User: The target is a bacterial KTSC domain-containing protein.

Target sequence: MLLKRVVQLDDNGVEDVIEAIYDSSNLLKTTYLPKQQILYIYFKKGVVYSYYNVDKAVYTEFETAESQGTYHNKNFKNNNKYPYSKEFKMLNFEIQNINEEIEEALKNKLSQSNNG

Starting nanobody, numbered sequentially along the chain: QVQLVESGGGSVQAGGSLRLSCAASGSISDIRILGWFRQAPGKEREGVAALDIKKGRTYYANSVKGRFTVSLDNAKNTVYLQMNSLKPEDTALYYCAALRSFFTTPLSPIFYKYWGQGTQVTVSA

Here is the predicted structure of the unmutated complex.
Amino acid sequence: MLLKRVVQLDDNGVEDVIEAIYDSSNLLKTTYLPKQQILYIYFKKGVVYSYYNVDKAVYTEFETAESQGTYHNKNFKNNNKYPYSKEFKMLNFEIQNINEEIEEALKNKLSQSNNG
Amino acid sequence: QVQLVESGGGSVQAGGSLRLSCAASGSISDIRILGWFRQAPGKEREGVAALDIKKGRTYYANSVKGRFTVSLDNAKNTVYLQMNSLKPEDTALYYCAALRSFFTTPLSPIFYKYWGQGTQVTVSA
Repeated sequence: MLLKRVVQLDDNGVEDVIEAIYDSSNLLKTTYLPKQQILYIYFKKGVVYSYYNVDKAVYTEFETAESQGTYHNKNFKNNNKYPYSKEFKMLNFEIQNINEEIEEALKNKLSQSNNG
Repeated sequence: QVQLVESGGGSVQAGGSLRLSCAASGSISDIRILGWFRQAPGKEREGVAALDIKKGRTYYANSVKGRFTVSLDNAKNTVYLQMNSLKPEDTALYYCAALRSFFTTPLSPIFYKYWGQGTQVTVSA
């Protein structure tokens, strides 16, 4: 489930980077580059993968899916339409920093739901 | 656009110190993270130190903890890397980089959009 997203625009006001964090059993975060059609997925175990040829419509389906983990397994994994690379493994503090952002976003979401 | 200009590189003997500067200019009001990276010949570019401007939090590679300090002068829009107890292994081309994103891995170079030209640091035995 999407918790929070941030968009960075280029100097011409066009979407350049979209970052999002999720409440998911398998993944923490994504970085999406709309111009390059590259989706980076940050998994809970710390490995980061890139997927290529991910147009914005497909990215939007992923971002809004009920389960990002299920969407990844059904649509990206083992699919020649989306070539992929293993990019790097995050350092422990980097994983912890993302988890802190997720925990903060979960608290804000629960607070808004309980008050509203 | 964001422009980053490094300075302060040079040659020093092992055990010595250097201070690198990175002056930022252009559309910099929403820069979130400033980072220092280095690349030695035949090696991949690696994260050295970074500063999350919003949270004031600093990050260091294990190889430089206790020896290097990153800091920011907001009035001058300049980030510094103070390098103490330098070793020959610290010899590299050092880059300043900047990132607007909110959620990032601050020592991973892959998502930094803005880069300086680099400044050479050479540490002789």

Model: All structures and binding outcomes here are predicted by a model, and none is measured experimentally.

User: The first round pairs F102L and I110M in the binder's CDR3. F102 rests against target K4 and V6, and I110 against target Y40, E87 and F88. What happens?

Model: The pair is predicted to be tolerated, with no gain, so the starting design remains the incumbent. L102 keeps only target V6, while M110 retains the isoleucine's partners. Methionine is also hydrophobic, which probably lets it fill the same space.

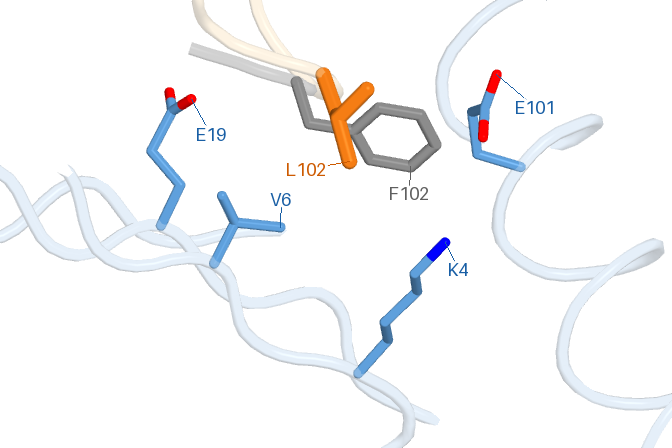
F102L with target K4, V6, E19 and E101, showing the old side chain in gray, the new one in orange and target residues in blue. Dashes in these pictures mark polar contacts in a single prediction; only those that persist from model to model count as bonds in the text.

User: What about S108Q in CDR3, where the serine lies against target F88?

Model: The predicted effect is positive, and this becomes the incumbent. Q108 keeps the F88 contact and also reaches E94 on the target's helix, forming a hydrogen bond. The longer side chain and its amide probably span a gap that serine cannot.

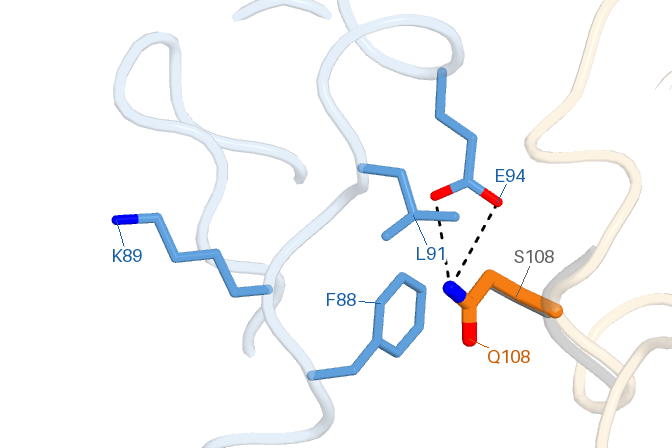
S108Q with target F88, K89, L91 and E94.

User: In this incumbent, binder F102 touches target V6. How does F102Q fare?

Model: Its predicted effect is neutral, so F102 stays. Q102 makes no lasting contact with the target, which suggests that the V6 contact contributes little.

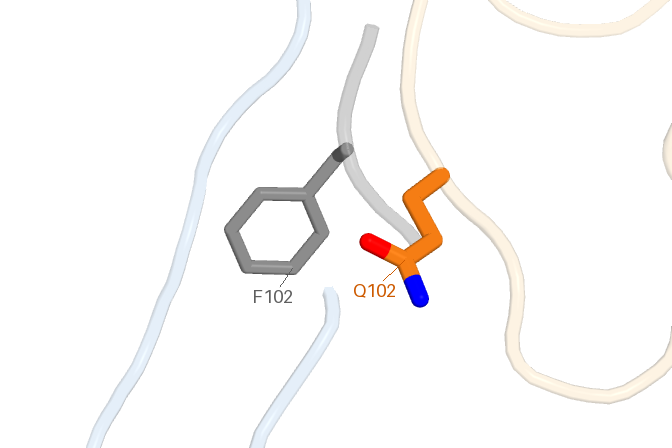
F102Q, with the old binder laid onto the new pose and no target residue close enough to draw.

User: Next is T104K in CDR3. The threonine only grazes target K29 and N97.

Model: The mutation is predicted to be tolerated, and the incumbent stands. The long lysine lies along target helix residues N97, I98 and E101, but forms no salt bridge with the glutamate. Extra contact alone is apparently not enough here.

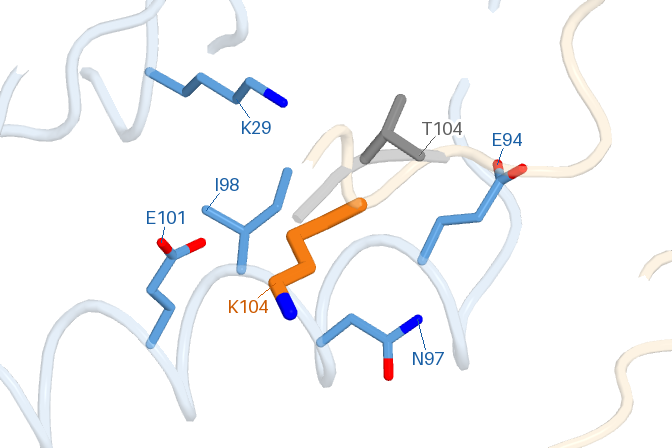
T104K with target K29, E94, N97, I98 and E101.

User: And S101F with K113H, both in CDR3? S101 brushes target V6, Q8 and E19, while K113 forms a salt bridge with target D16.

Model: Together they are predicted to be damaging, and neither is kept. The variant cannot be placed reliably on the target, so its contacts are unknown. A bulky ring may fit poorly beside polar Q8 and E19, and histidine is mostly uncharged, but the two effects cannot be separated.

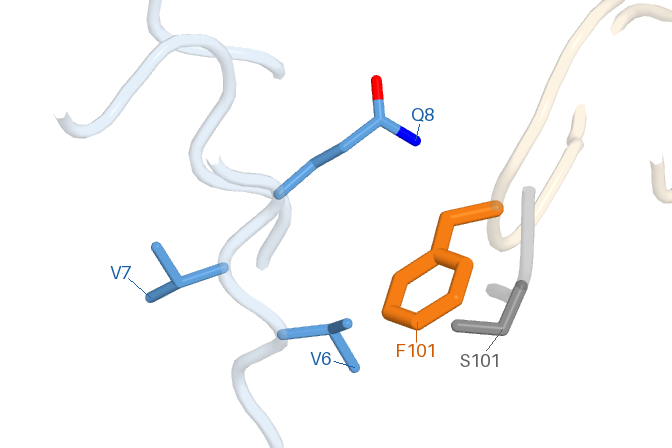
S101F with target V6, V7 and Q8.

User: F103 in CDR3 hydrogen-bonds to target K29 through its backbone and leans on target E101. What does F103D do?

Model: The predicted effect is neutral, leaving the incumbent in place. D103 forms a salt bridge with target K29, while binder R57 loses its hydrogen bond to target N97. The new charge pair may offset what is lost, and the aromatic ring appears dispensable.

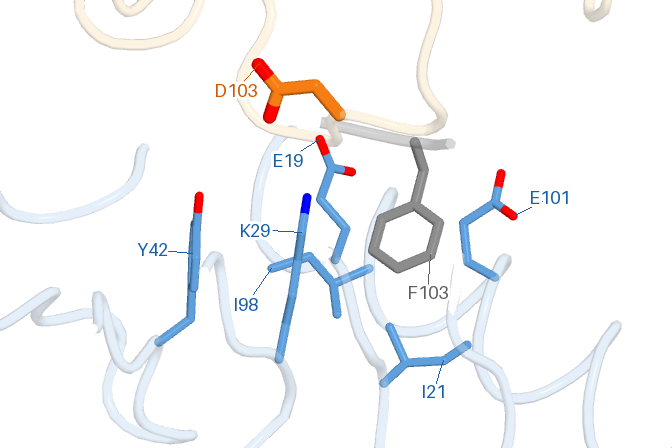
F103D with target E19, I21, K29, Y42, I98 and E101.

User: Now F103L comes with Q108T. F103 has those same contacts, and Q108 touches target F88 and hydrogen-bonds to target E94.

Model: Here the predicted effect is negative, and the pair is dropped. No dependable binding arrangement emerges. Since position 103 accepts aspartate, the likelier cause is that threonine is too short to replace glutamine's bond to E94, though neither mutation is tested alone.

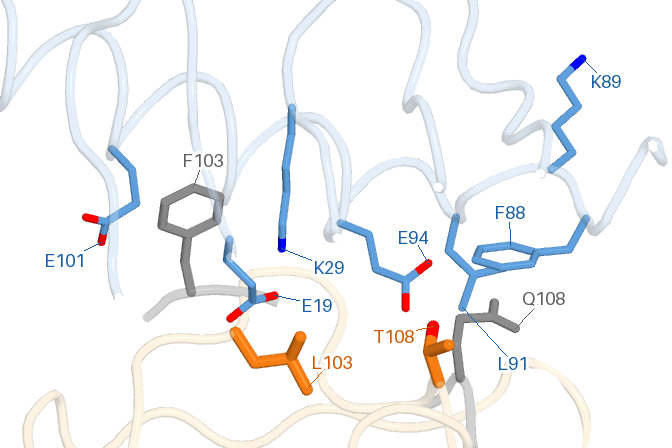
F103L and Q108T with target E19, K29, F88, K89, L91, E94 and E101.

User: How about F111M with K113D? F111, in CDR3, sits against target T31, Y40, Y42 and F88, and K113 pairs with target D16.

Model: They are predicted to be tolerated but are not carried forward. M111 keeps Y40 and F88, and D113 has no stable partner. Binder R100 takes over the salt bridge to D16, and binder F102 and F103 gain contacts with target E19 and A20, respectively. These shifts may compensate, so the lysine does not look essential.

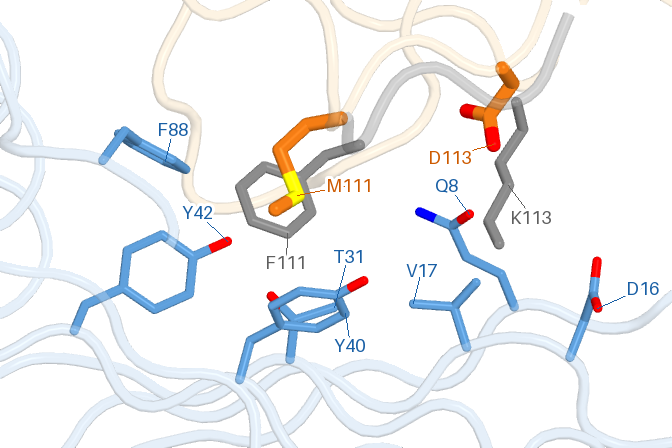
F111M and K113D with target Q8, D16, V17, T31, Y40, Y42 and F88.

User: The next round combines F102H and I110E. In the incumbent, F102 touches target V6 and I110 touches target Y40.

Model: This combination is predicted to be damaging, so the incumbent holds. Its position on the target is uncertain. Position 102 accepts both leucine and glutamine, so suspicion falls on I110E, which would put a negative charge near aromatic Y40 and acidic E87 of the target. The pairing leaves that unproven.

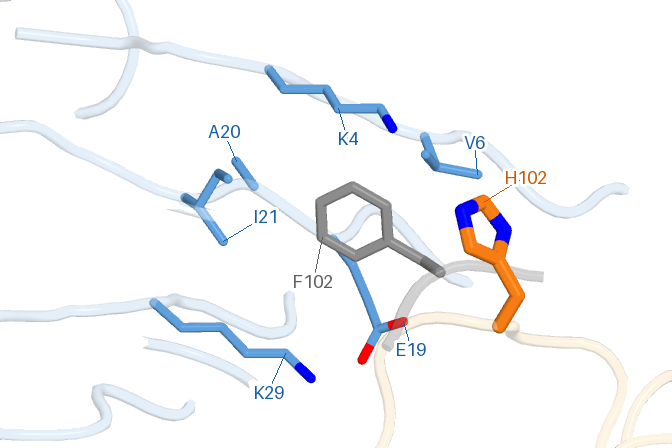
F102H with target K4, V6, E19, A20, I21 and K29.

User: What of Y59W in CDR2 with K113L? Y59 rests on target F93, and K113 has its salt bridge to target D16.

Model: The predicted effect is negative, and both are discarded. There is no trustworthy pose from which to read contacts. Tryptophan may be too large beside the target's helix. Leucine also removes a salt bridge, but that loss is tolerated in the K113D variant, so it is a less convincing explanation.

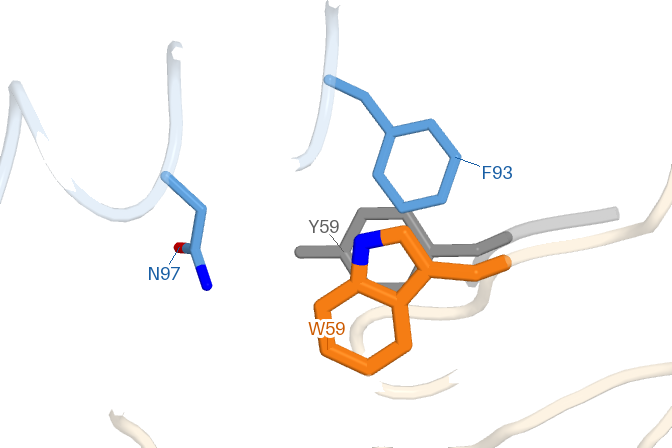
Y59W with target F93 and N97.

User: Then come F102Y and F111R. F102 contacts target V6, and F111 contacts target T31, Y40, Y42 and F88.

Model: The pair is predicted to be advantageous and gives a new incumbent. Y102 lies against target E101 on the helix. R111 leaves the aromatic patch, touching target V17, hydrogen-bonding to Q8 and forming a salt bridge with E19. Binder K55 and R57 lose their bonds to target E101 and N97, respectively. Either mutation's new contacts could account for the gain.

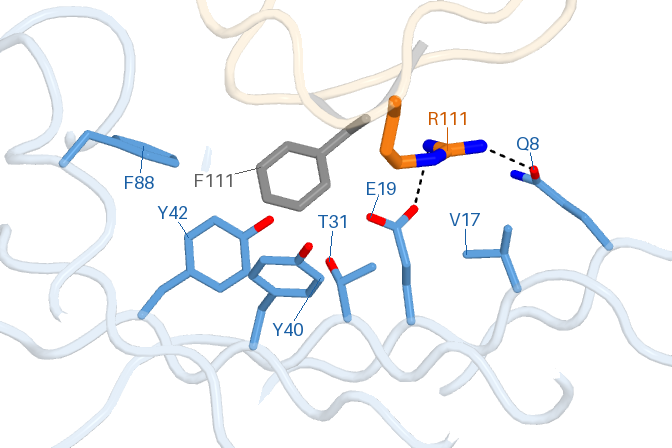
F111R with target Q8, V17, E19, T31, Y40, Y42 and F88.

User: What about L107A with Q108Y in CDR3? L107 nestles against target L91 and F93, and its backbone bonds to target E94. Q108 touches target F88 and also bonds to E94.

Model: The predicted effect is strongly negative, and the incumbent is unchanged. The variant finds no convincing placement. Alanine would give up most of leucine's hydrophobic contact, while tyrosine replaces a flexible amide with a bulky ring. Altering both neighbors probably undermines the grip around E94, though the share of each is unknown.

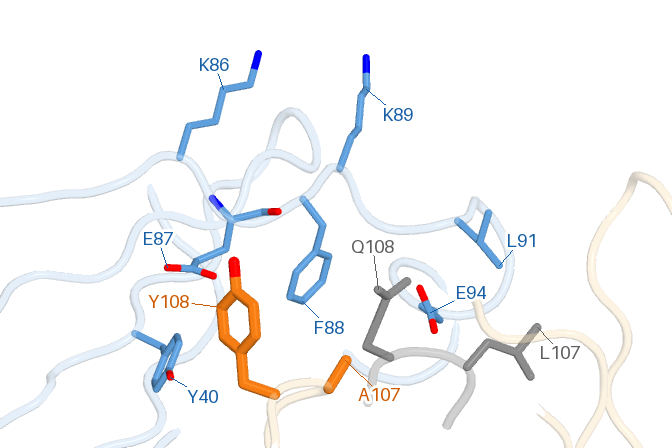
Q108Y and L107A, laid onto the earlier design's pose, with target Y40, K86, E87, F88, K89, L91 and E94.

User: Next are F103I and T104S. F103 now only skims target E19, K29 and Y42. T104 hydrogen-bonds to target K29, bonds through its backbone to N97, and touches I98 and E101.

Model: These are predicted to be advantageous, and both join the incumbent. I103 has no persistent target contact. S104 keeps the bonds to K29 and N97 and the I98 contact, and adds a hydrogen bond to target E101. Losing the methyl group may let the hydroxyl orient better, although I103 could also help by reshaping the loop.

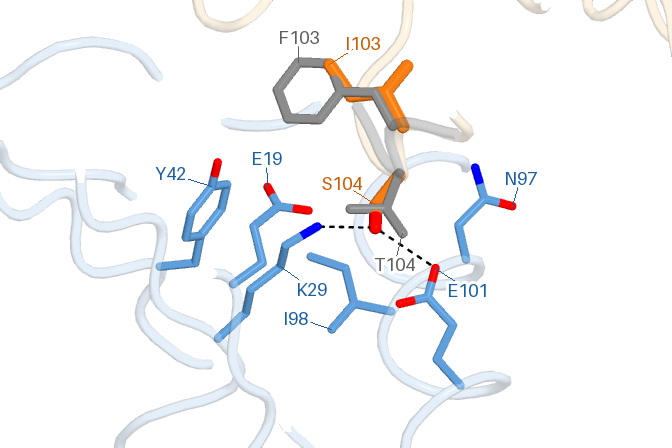
T104S and F103I with target E19, K29, Y42, N97, I98 and E101.

User: And R111F, which restores the original residue? R111 hydrogen-bonds to target Q8, touches V17 and T31, and forms a salt bridge with E19.

Model: On its own it has a positive predicted effect, so it is adopted. F111 settles against target T31 and Y40. Binder I110 regains target E87, and binder R57 regains a salt bridge with target E100. An aromatic ring seems to suit this strand surface better than a charge. That hints that F102Y drove the earlier paired gain, though the loop has changed since.

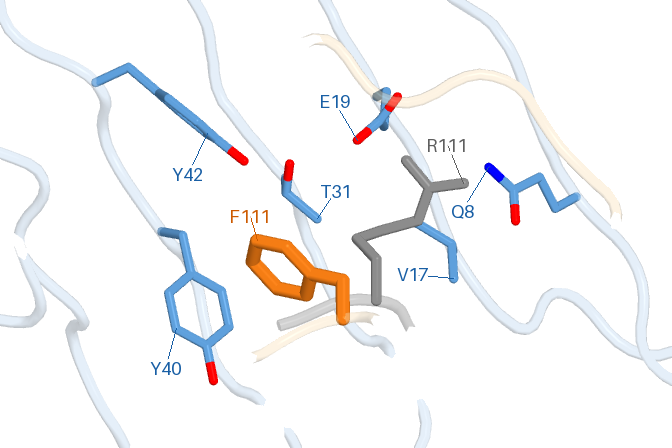
R111F with target Q8, V17, E19, T31, Y40 and Y42.

User: What happens with K54E in CDR2 plus L99I and S101R in CDR3? K54 and L99 have no regular target partners, and S101 hydrogen-bonds to target Q8.

Model: The trio is predicted to be advantageous and becomes the incumbent. E54 and I99 also lack stable contacts. R101 stretches along target Q8 and V17 and forms a salt bridge with E19. Binder T105 gains target F88, while binder K113 loses target D16. Arginine is the plausible contributor, since it pairs with E19 while F111 stays in place, but no variant isolates it.

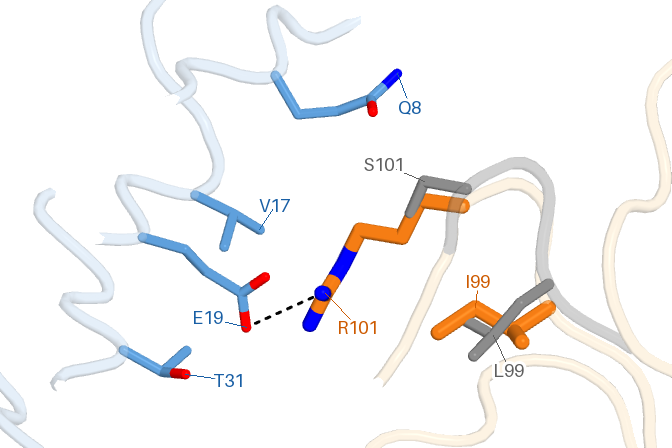
S101R and L99I with target Q8, V17, E19 and T31.

User: Which design is best overall?

Model: The last incumbent, which is predicted to be far better than the start and has a confidently modelled interface. It carries K54E, L99I, S101R, F102Y, F103I, T104S and S108Q.

Final sequence: QVQLVESGGGSVQAGGSLRLSCAASGSISDIRILGWFRQAPGKEREGVAALDIEKGRTYYANSVKGRFTVSLDNAKNTVYLQMNSLKPEDTALYYCAAIRRYISTPLQPIFYKYWGQGTQVTVSA

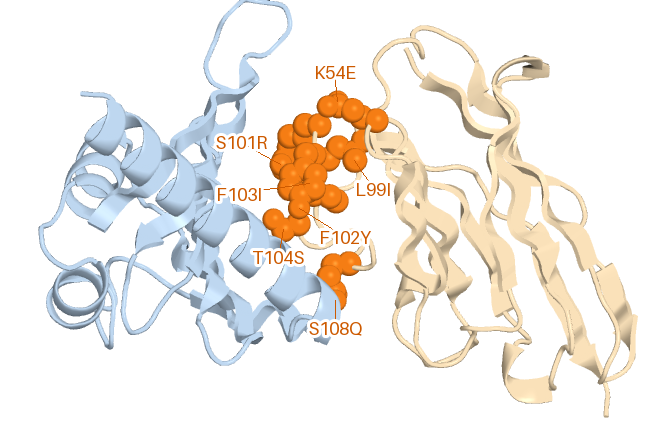
The final complex, with the target in pale blue, the binder in pale orange and side chains that differ from the start as orange spheres.

User: So what does this target want from a binder?

Model: The predictions favor a CDR3 that grips both the target's helix and its neighboring strands. At target E94, they favor glutamine at binder position 108, the clearest single gain from a new residue. Beside it, binder L107 covers target L91 and F93 and bonds to E94 through its backbone, supported by binder T105 and P106.

Further along the helix, the favored design has a small hydroxyl at binder 104 linking target K29 and E101, and a tyrosine at 102 that also bonds to E101. From CDR2, Y59 meets target F93 and R57 pairs with target E100.

On the strands, the predictions favor a hydrophobic residue at binder 110 and phenylalanine at 111, both against target Y40. The positive charge for target E19 appears better supplied from position 101 than from 111. Binder 103 and 113 need no particular side-chain contact.

The predictions argue most strongly against shrinking L107 while putting a ring at 108. Threonine at 108, glutamate at 110, phenylalanine at 101 and tryptophan at 59 also call for caution, though each appears only alongside another mutation.